Designing a nanobody against an antibiotic biosynthesis monooxygenase

The target, an antibiotic biosynthesis monooxygenase from the Bacteroidota/Chlorobiota group (possibly one domain of it): MKQIFIDQFIVPAIAQQEFKERMKVNRDFIKKLDGFVEDKAYERHDERGNLICITTAIWENEYVLQKAKEAVQQLYQQQGFDMKAMLQRLHISMERNTYQAITD

The starting nanobody: QVKLEESGGGSVQAGGSLRLSCAASGHTYNILAMGWFRQVPGKEREGVARIRRSSGRTWYADSVRDRFTISQDNAKNTVYLQMNSLKLEDTAIYYCTLAYILFIESPDDWDVWGQGTQVTVSS

Folding the sequences together gives this model.
């Protein structure tokens, strides 16, 4: 059953360039992985000028999604990158959920 | 930097009520959720109640459902825990928490914790 991986971010104005650079790295990487179906990224700005960004990635099944999570963690290790530390330093909030498509 | 200030703990007889408050100050505009955990000495802490700031959506542990109510005042960056029909087993240290990062798979991984406030229920 296809897995829909959705992140929502709240990104302060000063953090937006670094956030978008990291997002591009991640999105370019996952497109190469087995079982990747598609991804989309959406944005708006709130009244304070924060970027509200939603990213979606669709995977063929739960197994390939799990392998993709592992691959991303290995990429982070190779790059010396710590996602939680970046979010904390830049005051970015993130909510992450996984969905399944409603059938029928 | 963000700080949590808890109040409202104390002693009460079984069947009684208490209301806990927790005010967040500092870097608060990106808080996604606030909540309460409790811990009996010698045991693991457990989640009690959570509230999503944007939607007001709540979650409660089964042991407190229908007796405890979490609510929020976002203008004051404050959450409340109304505890009714208190039982002896509700005796614990209650901790306020908040999250900037939410994973559904890691419901106990909260970013900031308060100092804790004692709630003691006696017969």
């Amino acid at each position: 059953m296809k897995q829909i991986f959705i992140d929502q971010f709240i990104v302060p104005a000063i953090a937006q360039q670094e956030f978008k650079e990291r997002m591009k790295v991640n999105r370019d990487f996952i497109k190469k992985l087995d079982g990747f179906v598609e991804d989309k990224a959406y944005e708006r700005h709130d009244e304070r000028g924060n970027l509200i960004c939603i990213t979606t990635a669709i995977w063929e099944n739960e197994y390939v999604l799990q392998k993709a999570k592992e691959a991303v963690q290995q990429l982070y290790q190779q790059q010396g990158f710590d996602m939680k530390a970046m979010l904390q330093r830049l005051h970015i909030s993130m909510e992450r959920n996984t969905y399944q498509a409603i059938t029928d | 930097q963000v700080k949590l200030e808890e109040s409202g703990g104390g002693s009460v007889q079984a069947g009684g009520s208490l209301r806990l408050s927790c005010a967040a100050s500092g870097h608060t505009y990106n808080i996604l959720a606030m909540g309460w955990f409790r811990q009996v000495p010698g045991k693991e802490r457990e989640g009690v109640a959570r509230i999503r700031r944007s939607s007001g959506r709540t979650w409660y542990a089964d042991s407190v459902r229908d007796r405890f109510t979490i609510s929020q005042d976002n203008a004051k960056n404050t959450v409340y825990l109304q505890m009714n029909s208190l039982k002896l087993e509700d005796t614990a240290i209650y901790y306020c928490t908040l999250a900037y990062i939410l994973f559904i798979e890691s419901p106990d991984d909260w970013d900031v914790w308060g100092q804790g406030t004692q709630v003691t229920v006696s017969s």

The site centered on the target's strand from Ser93 to Thr98. Around it lay Ile10 and Asn50 on other strands, Pro12, Arg48 and His91 in loops, and Lys69, Lys84 and Leu87 in helices.

Every structure and binding outcome here was computed, and nothing was measured. Residues are numbered sequentially along each chain, not by an antibody scheme. All swaps were in the binder, each made on the best design so far, called the parent.

1. The first design changed leucine 32 to valine in CDR1, and isoleucine 101 to tryptophan and leucine 102 to phenylalanine in CDR3. The starting nanobody had no reliable pose, so their contacts were unknown. With these swaps, predicted recognition of the target deteriorated. The pose remained uncertain, leaving no contacts to explain why.

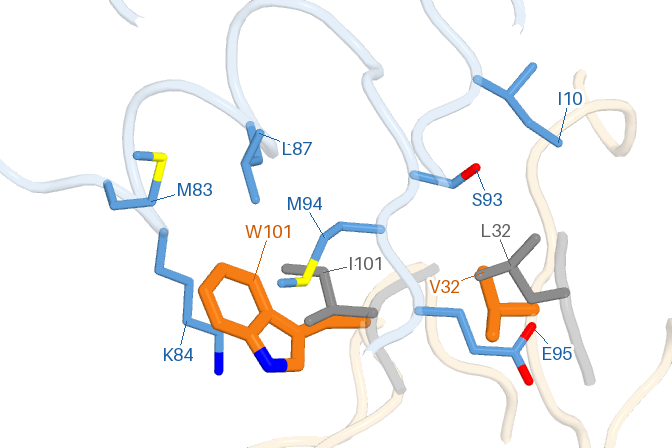
Isoleucine 101 to tryptophan and leucine 32 to valine near the target's Lys84, Leu87 and Ser93, with old side chains gray, new ones orange and target residues blue. The close-ups each come from a single predicted structure, whose polar contacts are dashed; the text follows the consensus of the predictions, so the two can differ.

2. Again from the unplaced starting nanobody, CDR3 had tyrosine 100 changed to tryptophan and phenylalanine 103 to threonine. Predicted affinity rose, and this became the parent. A pose emerged in which Trp100 hydrogen-bonded backbone to backbone with the target's Met94, while Thr103 grazed Met94 and Arg96. The pair may have helped CDR3 lie along the strand, though neither swap was tested alone.

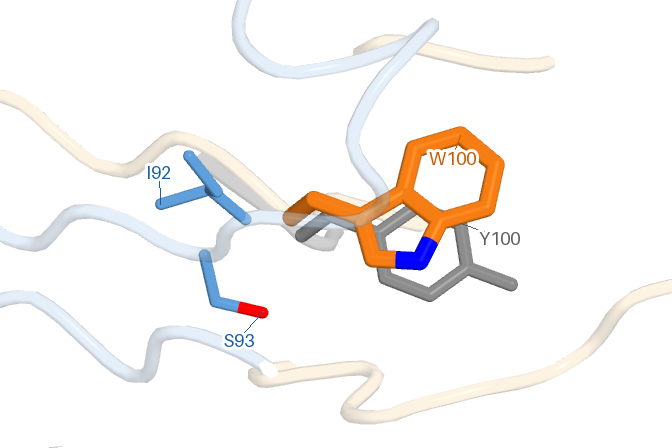
Tyrosine 100 to tryptophan beside the target's Ile92 and Ser93.

3. Next came histidine 27 to leucine, leucine 32 to tryptophan and isoleucine 104 to glutamate. His27 had packed and hydrogen-bonded against the target's His91, Leu32 had rested on Ser93 and Glu95, and Ile104 had brushed Arg96 and Asn97. The swaps sharply weakened modeled binding. No dependable pose remained; the lost histidine bond and the tryptophan's bulk were both plausible causes.

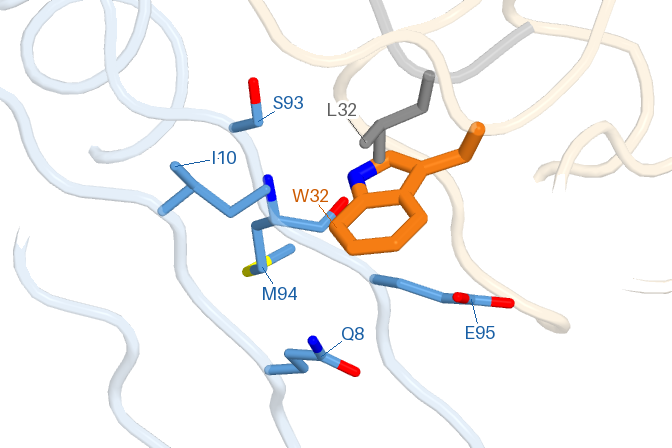
Leucine 32 to tryptophan near the target's Gln8, Ile10, Ser93 and Glu95.

4. This design changed only leucine 32 to isoleucine, where the binder met the target's Ser93 and Glu95. Predicted binding held about steady, and the parent stayed. Ile32 kept the packing on Ser93 but not Glu95, suggesting that a similarly sized hydrophobic side chain could do much the same job.

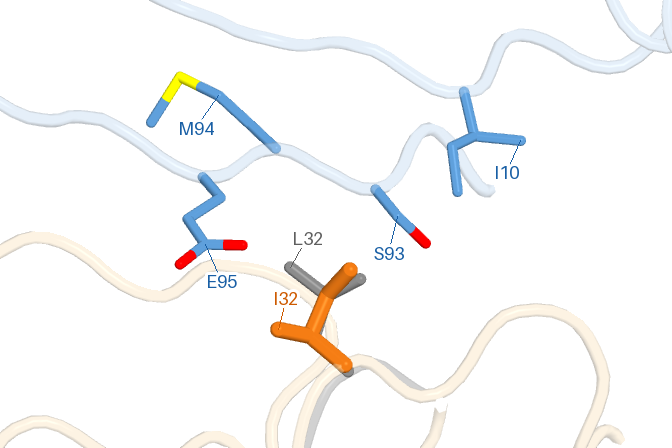
Leucine 32 to isoleucine beside the target's Ile10, Ser93 and Glu95.

5. The swap modeled here was aspartate 111 to glutamate, at a CDR3 residue that formed a salt bridge with the target's Lys84. It appeared to impair predicted binding, and the pose became uncertain. The charge was unchanged, so the extra reach may have misplaced the acid.

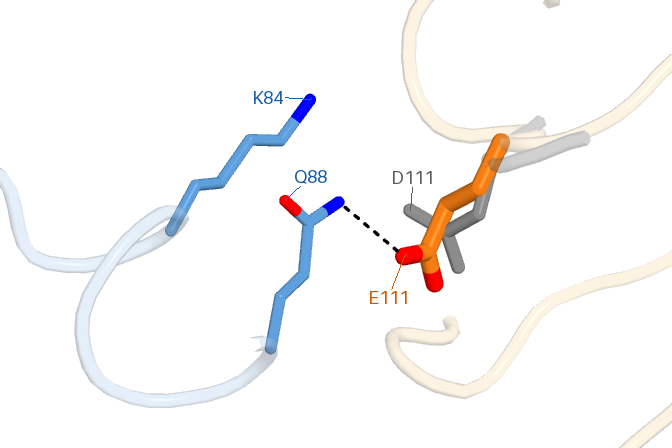
Aspartate 111 to glutamate near the target's Lys84 and Gln88.

6. Arginine 57 to asparagine in CDR2 came with alanine 99 to serine and isoleucine 104 to aspartate in CDR3. The first two had no lasting target contact, and Ile104 only skimmed the target's Arg96 and Asn97. Predicted recognition improved greatly, making this the parent. Asp104 paired backbones with Arg96, packed and hydrogen-bonded against Asn97, and bonded to the backbone of Thr98. Binder Thr103 also gained a bond to Arg96's backbone. Asn57 and Ser99 stayed out of contact, so the aspartate was the likeliest contributor, though it was not isolated.

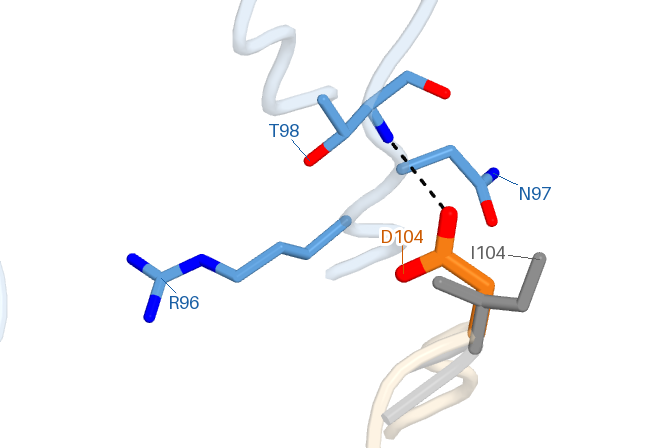
Isoleucine 104 to aspartate along the target's Arg96, Asn97 and Thr98.

7. Then came leucine 32 to asparagine, replacing a side chain packed on the target's Ser93. Computed affinity fell steeply. Asn32 bonded to the backbone of Met94, but binder Asn30 and Thr103 lost their bonds to the strand, and Ile101 left the target's Lys84. The polar residue seemed to win its bond by shifting the whole interface.

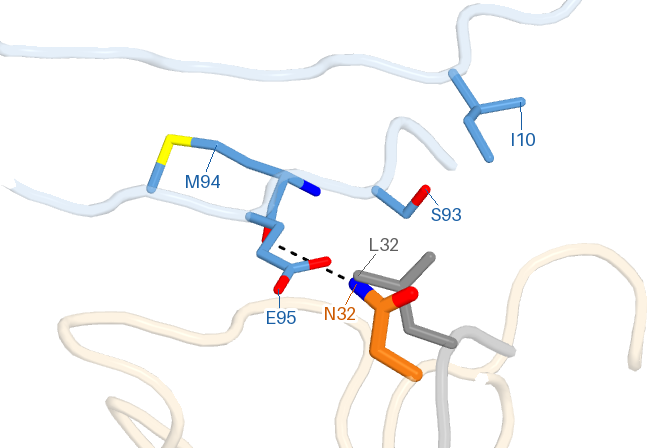
Leucine 32 to asparagine beside the target's Ser93, Met94 and Glu95.

8. This design combined tryptophan 100 to arginine with glutamate 105 to aspartate. Trp100 had packed on the target's Ser93 and paired backbones with Met94, while Glu105 formed a salt bridge with Lys69. The pair greatly weakened predicted binding. The backbone bond and salt bridge survived, but the packing on Ser93 went, as did strand bonds from binder Asn30 and Thr103. That pointed tentatively to the missing aromatic ring.

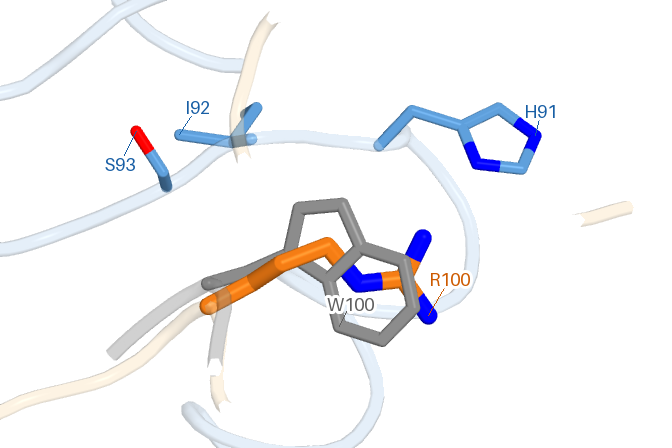
Tryptophan 100 to arginine near the target's His91, Ile92 and Ser93.

9. Aspartate 104 to tyrosine replaced the residue hydrogen-bonded along the target's Arg96, Asn97 and Thr98. Modeled binding dropped far below the parent's. Tyr104 made only glancing contact, and a new salt bridge from binder Asp109 to the target's Lys84 did not compensate. A short polar side chain probably let the backbones approach as a bulky ring could not.

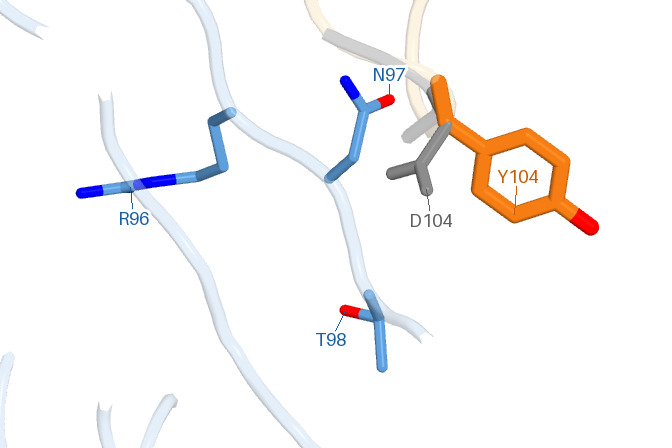
Aspartate 104 to tyrosine along the target's Arg96, Asn97 and Thr98.

10. Here the model tested isoleucine 31 to phenylalanine, at a CDR1 position with no persistent target contact. It appeared to enhance predicted binding, and this became the parent. Phe31 made no steady contact either, but binder Asn30 gained a hydrogen bond to the target's Asn50, and Thr103 packed on Arg96. The ring may have helped indirectly by settling the loops.

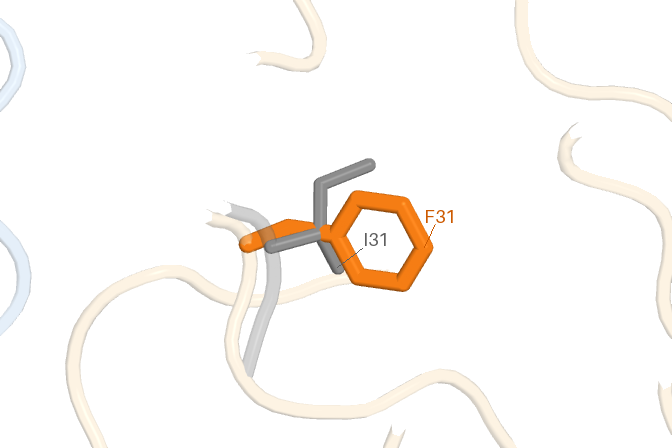
Isoleucine 31 to phenylalanine, with no target residue close enough to draw.

11. Asparagine 30 to serine, leucine 32 to proline and arginine 52 to leucine came together. Asn30 had touched the target's Ile10 and bonded to Asn50 and Ser93, Leu32 had packed on Ser93 and Glu95, and CDR2's Arg52 had formed a salt bridge with Glu95. Predicted recognition deteriorated badly, and no clear pose survived. With several anchors removed at once, the blame could not be divided.

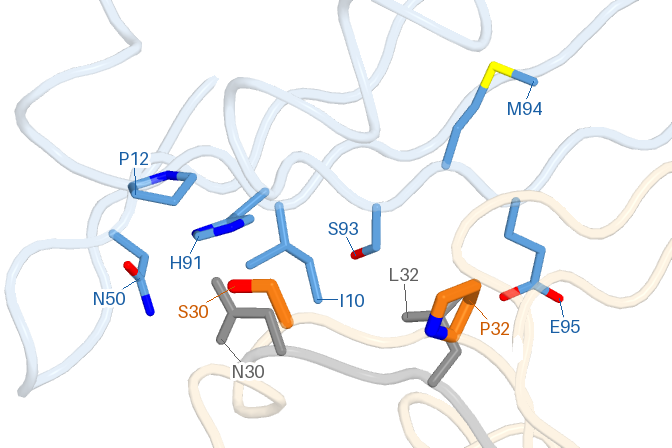
Asparagine 30 to serine and leucine 32 to proline near the target's Ile10, Asn50, Ser93 and Glu95.

12. Tyrosine 29 to histidine was paired with leucine 32 to phenylalanine. Tyr29 had packed on the target's Pro12 and bonded to Asn50, while Leu32 lay on Ser93 and Glu95. Predicted affinity fell sharply. His29 lost steady contact, and Phe32 spread onto Ile10 and Met94, while binder Thr103 and Asp104 each lost a bond to the strand. The larger ring may have pried CDR3 away, though the lost tyrosine could also have mattered.

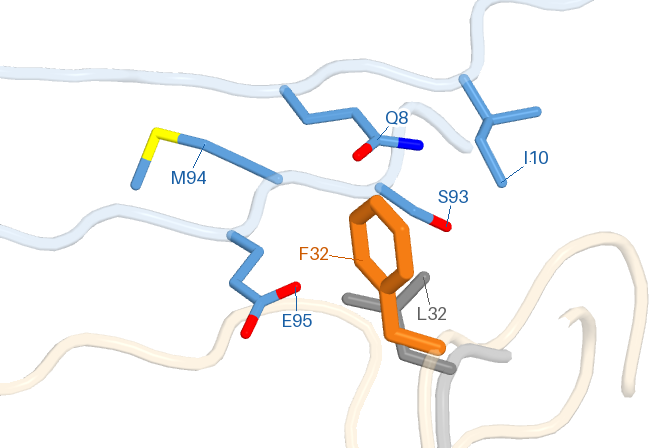
Leucine 32 to phenylalanine near the target's Ile10, Ser93, Met94 and Glu95.

13. This design made three swaps: asparagine 30 to aspartate, threonine 103 to aspartate and aspartate 109 to serine. Asn30 had engaged the target's Ile10, Asn50 and Ser93, Thr103 had packed and bonded against Arg96, and Asp109 had paired with Lys84. The combination weakened modeled binding. Asp30 kept only the Ser93 bond, Asp103 only its packing, and Ser109 could form no salt bridge. These losses probably added up.

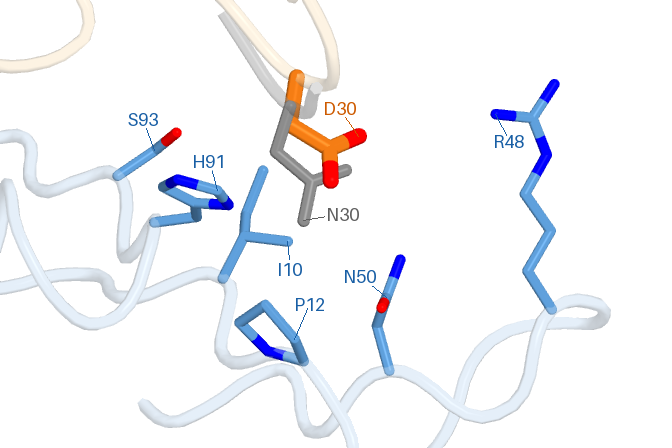
Asparagine 30 to aspartate among the target's Ile10, Arg48, Asn50 and Ser93.

14. Next were tyrosine 29 to aspartate, threonine 103 to phenylalanine and aspartate 104 to glycine. Tyr29 had held the target's Pro12 and Asn50, and the other two had gripped the stretch from Arg96 to Thr98. Predicted binding ended far below the parent's, with no trustworthy pose. Stripping polar anchors from two loops was presumably too much.

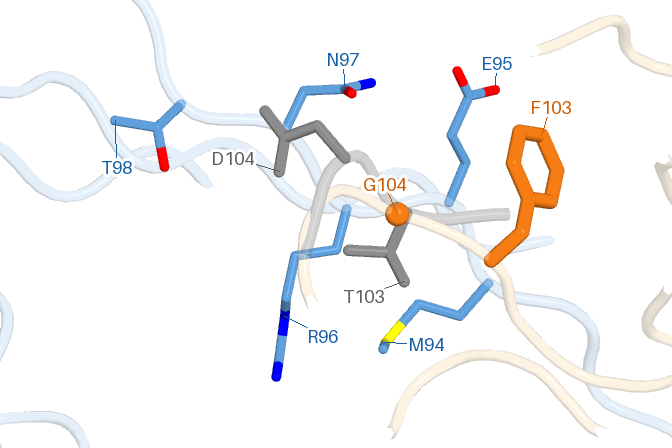
Threonine 103 to phenylalanine and aspartate 104 to glycine along the target's strand from Met94 to Thr98.

15. The model then took asparagine 30 to valine alone, at the residue touching the target's Ile10, Asn50 and Ser93. It appeared to impair predicted binding. Val30 kept the packing on Ile10 but neither hydrogen bond, and binder Tyr29 lost the target's Pro12 and Asn50. The amide probably positioned its neighbor as well as itself.

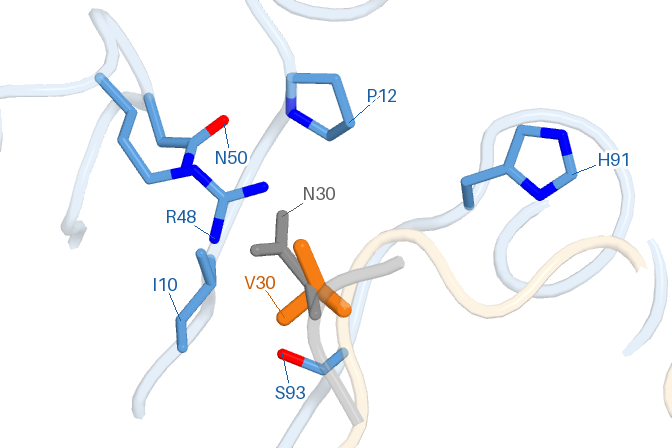
Asparagine 30 to valine among the target's Ile10, Pro12, Asn50 and Ser93.

16. Asparagine 30 to glutamine, leucine 32 to phenylalanine and aspartate 104 to tyrosine enlarged residues at both ends of the target's strand, the first two against Ser93 and the last along Arg96 to Thr98. Predicted recognition deteriorated severely, and the binder could not be placed reliably. Tyr104 had already fared poorly alone and may have been enough to explain it.

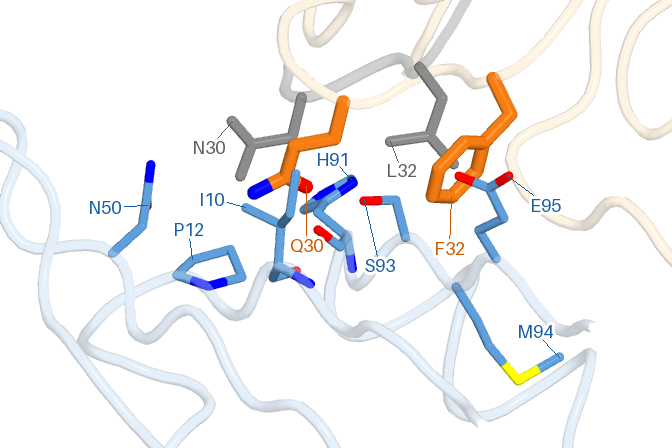
Asparagine 30 to glutamine and leucine 32 to phenylalanine near the target's Ile10, Asn50, Ser93 and Glu95.

17. Leucine 32 to arginine put a positive charge where the binder had packed on the target's Ser93 and Glu95. Computed affinity fell a long way. Arg32 formed a salt bridge with Glu95 and hydrogen bonds to Gln8 and Ser93, but binder Tyr29 and Asn30 both lost the target's Asn50. The long side chain apparently made its contacts by displacing the rest of CDR1.

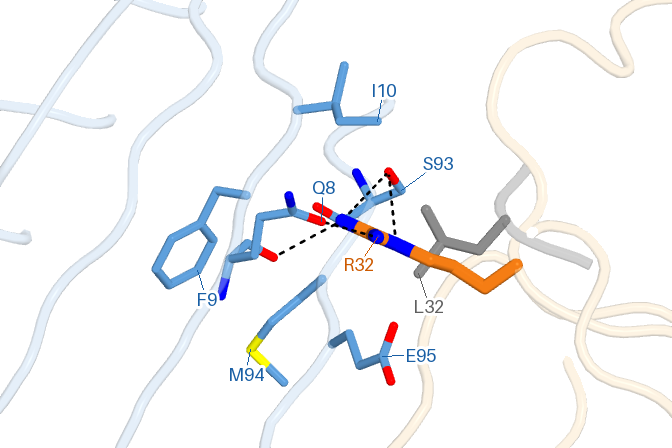
Leucine 32 to arginine among the target's Gln8, Ile10, Ser93 and Glu95.

18. This design changed tyrosine 29 to tryptophan, asparagine 30 to aspartate and leucine 32 to phenylalanine. Together the old residues had covered the target's Pro12, Ile10, Asn50, Ser93 and Glu95. The swaps markedly weakened predicted binding. Trp29 moved to the target's His91, Asp30 gained a salt bridge with Arg48 but sat near the like-charged Asp46, and Phe32 packed more widely. Binder Thr103 and Asp104 lost the same bonds as in design 12, again hinting at crowding by Phe32.

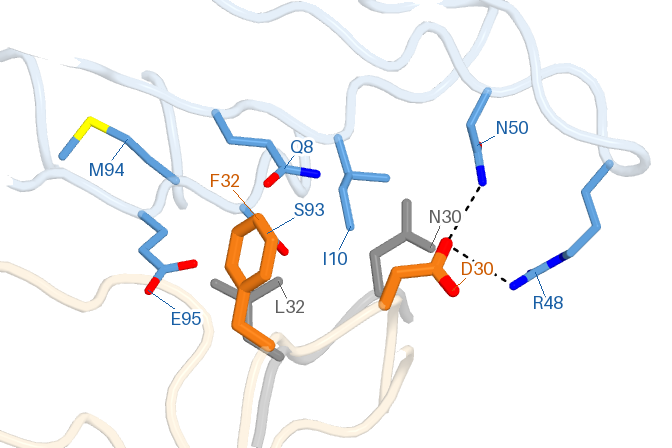
Asparagine 30 to aspartate and leucine 32 to phenylalanine near the target's Ile10, Arg48, Asn50 and Glu95.

19. Leucine 32 to proline, on its own, replaced the side chain resting on the target's Ser93 and Glu95. Modeled binding was far poorer than the parent's, and the pose was lost. Proline's rigid ring likely distorted CDR1 while giving up leucine's reach.

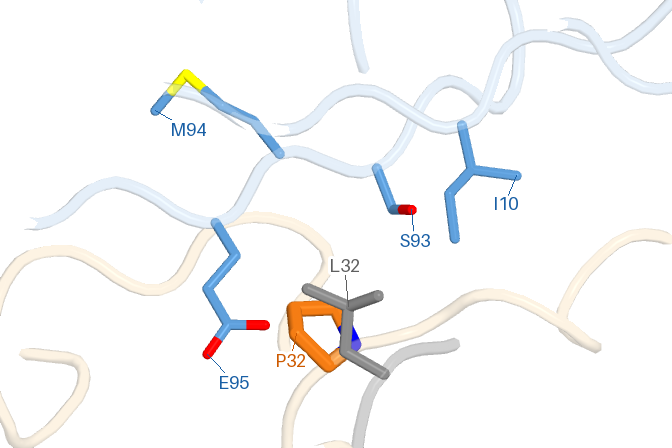
Leucine 32 to proline beside the target's Ile10, Ser93 and Glu95.

Design 10 was the best overall, with a confidently modeled interface and far better predicted binding than the start. It carried Phe31, Asn57, Ser99, Trp100, Thr103 and Asp104.

Its sequence: QVKLEESGGGSVQAGGSLRLSCAASGHTYNFLAMGWFRQVPGKEREGVARIRRSSGNTWYADSVRDRFTISQDNAKNTVYLQMNSLKLEDTAIYYCTLSWILTDESPDDWDVWGQGTQVTVSS

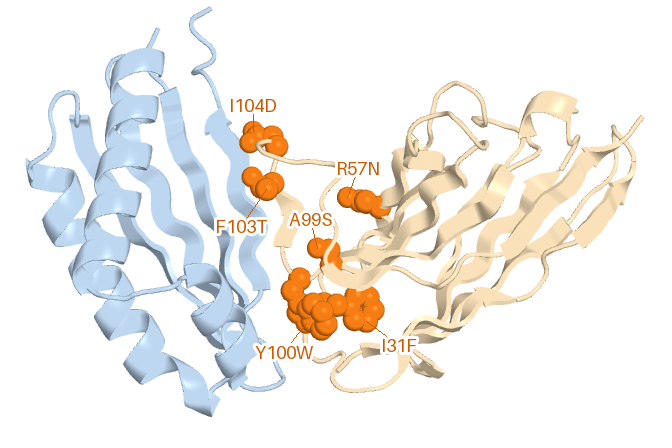
The final complex, with the target pale blue, the binder pale orange and side chains that differ from the start as orange spheres.

The predictions favor a CDR3 that runs along the target's strand, with binder positions 100, 102 and 104 pairing backbones with Met94 and Arg96. They favor tryptophan at 100, over the target's Ser93, and short polar residues at 103 and 104, namely threonine and aspartate. Around this core, the best model placed binder Ile101 on the target's Lys84 and Leu87, and matched charges: binder Glu105 with Lys69, Asp109 with Lys84, and Arg52 with Glu95.

In CDR1, the models prefer tyrosine at 29 and asparagine at 30 to hold the target's Asn50, phenylalanine at 31 for indirect support, and a medium aliphatic side chain, leucine or isoleucine, at 32. They argue against polar, charged or proline residues at 32, and probably aromatic ones too, as well as tyrosine at 104 and a longer acid at 111. Above all, they disfavor swaps that add local contacts at the expense of the hydrogen bonds to the target's strand and Asn50.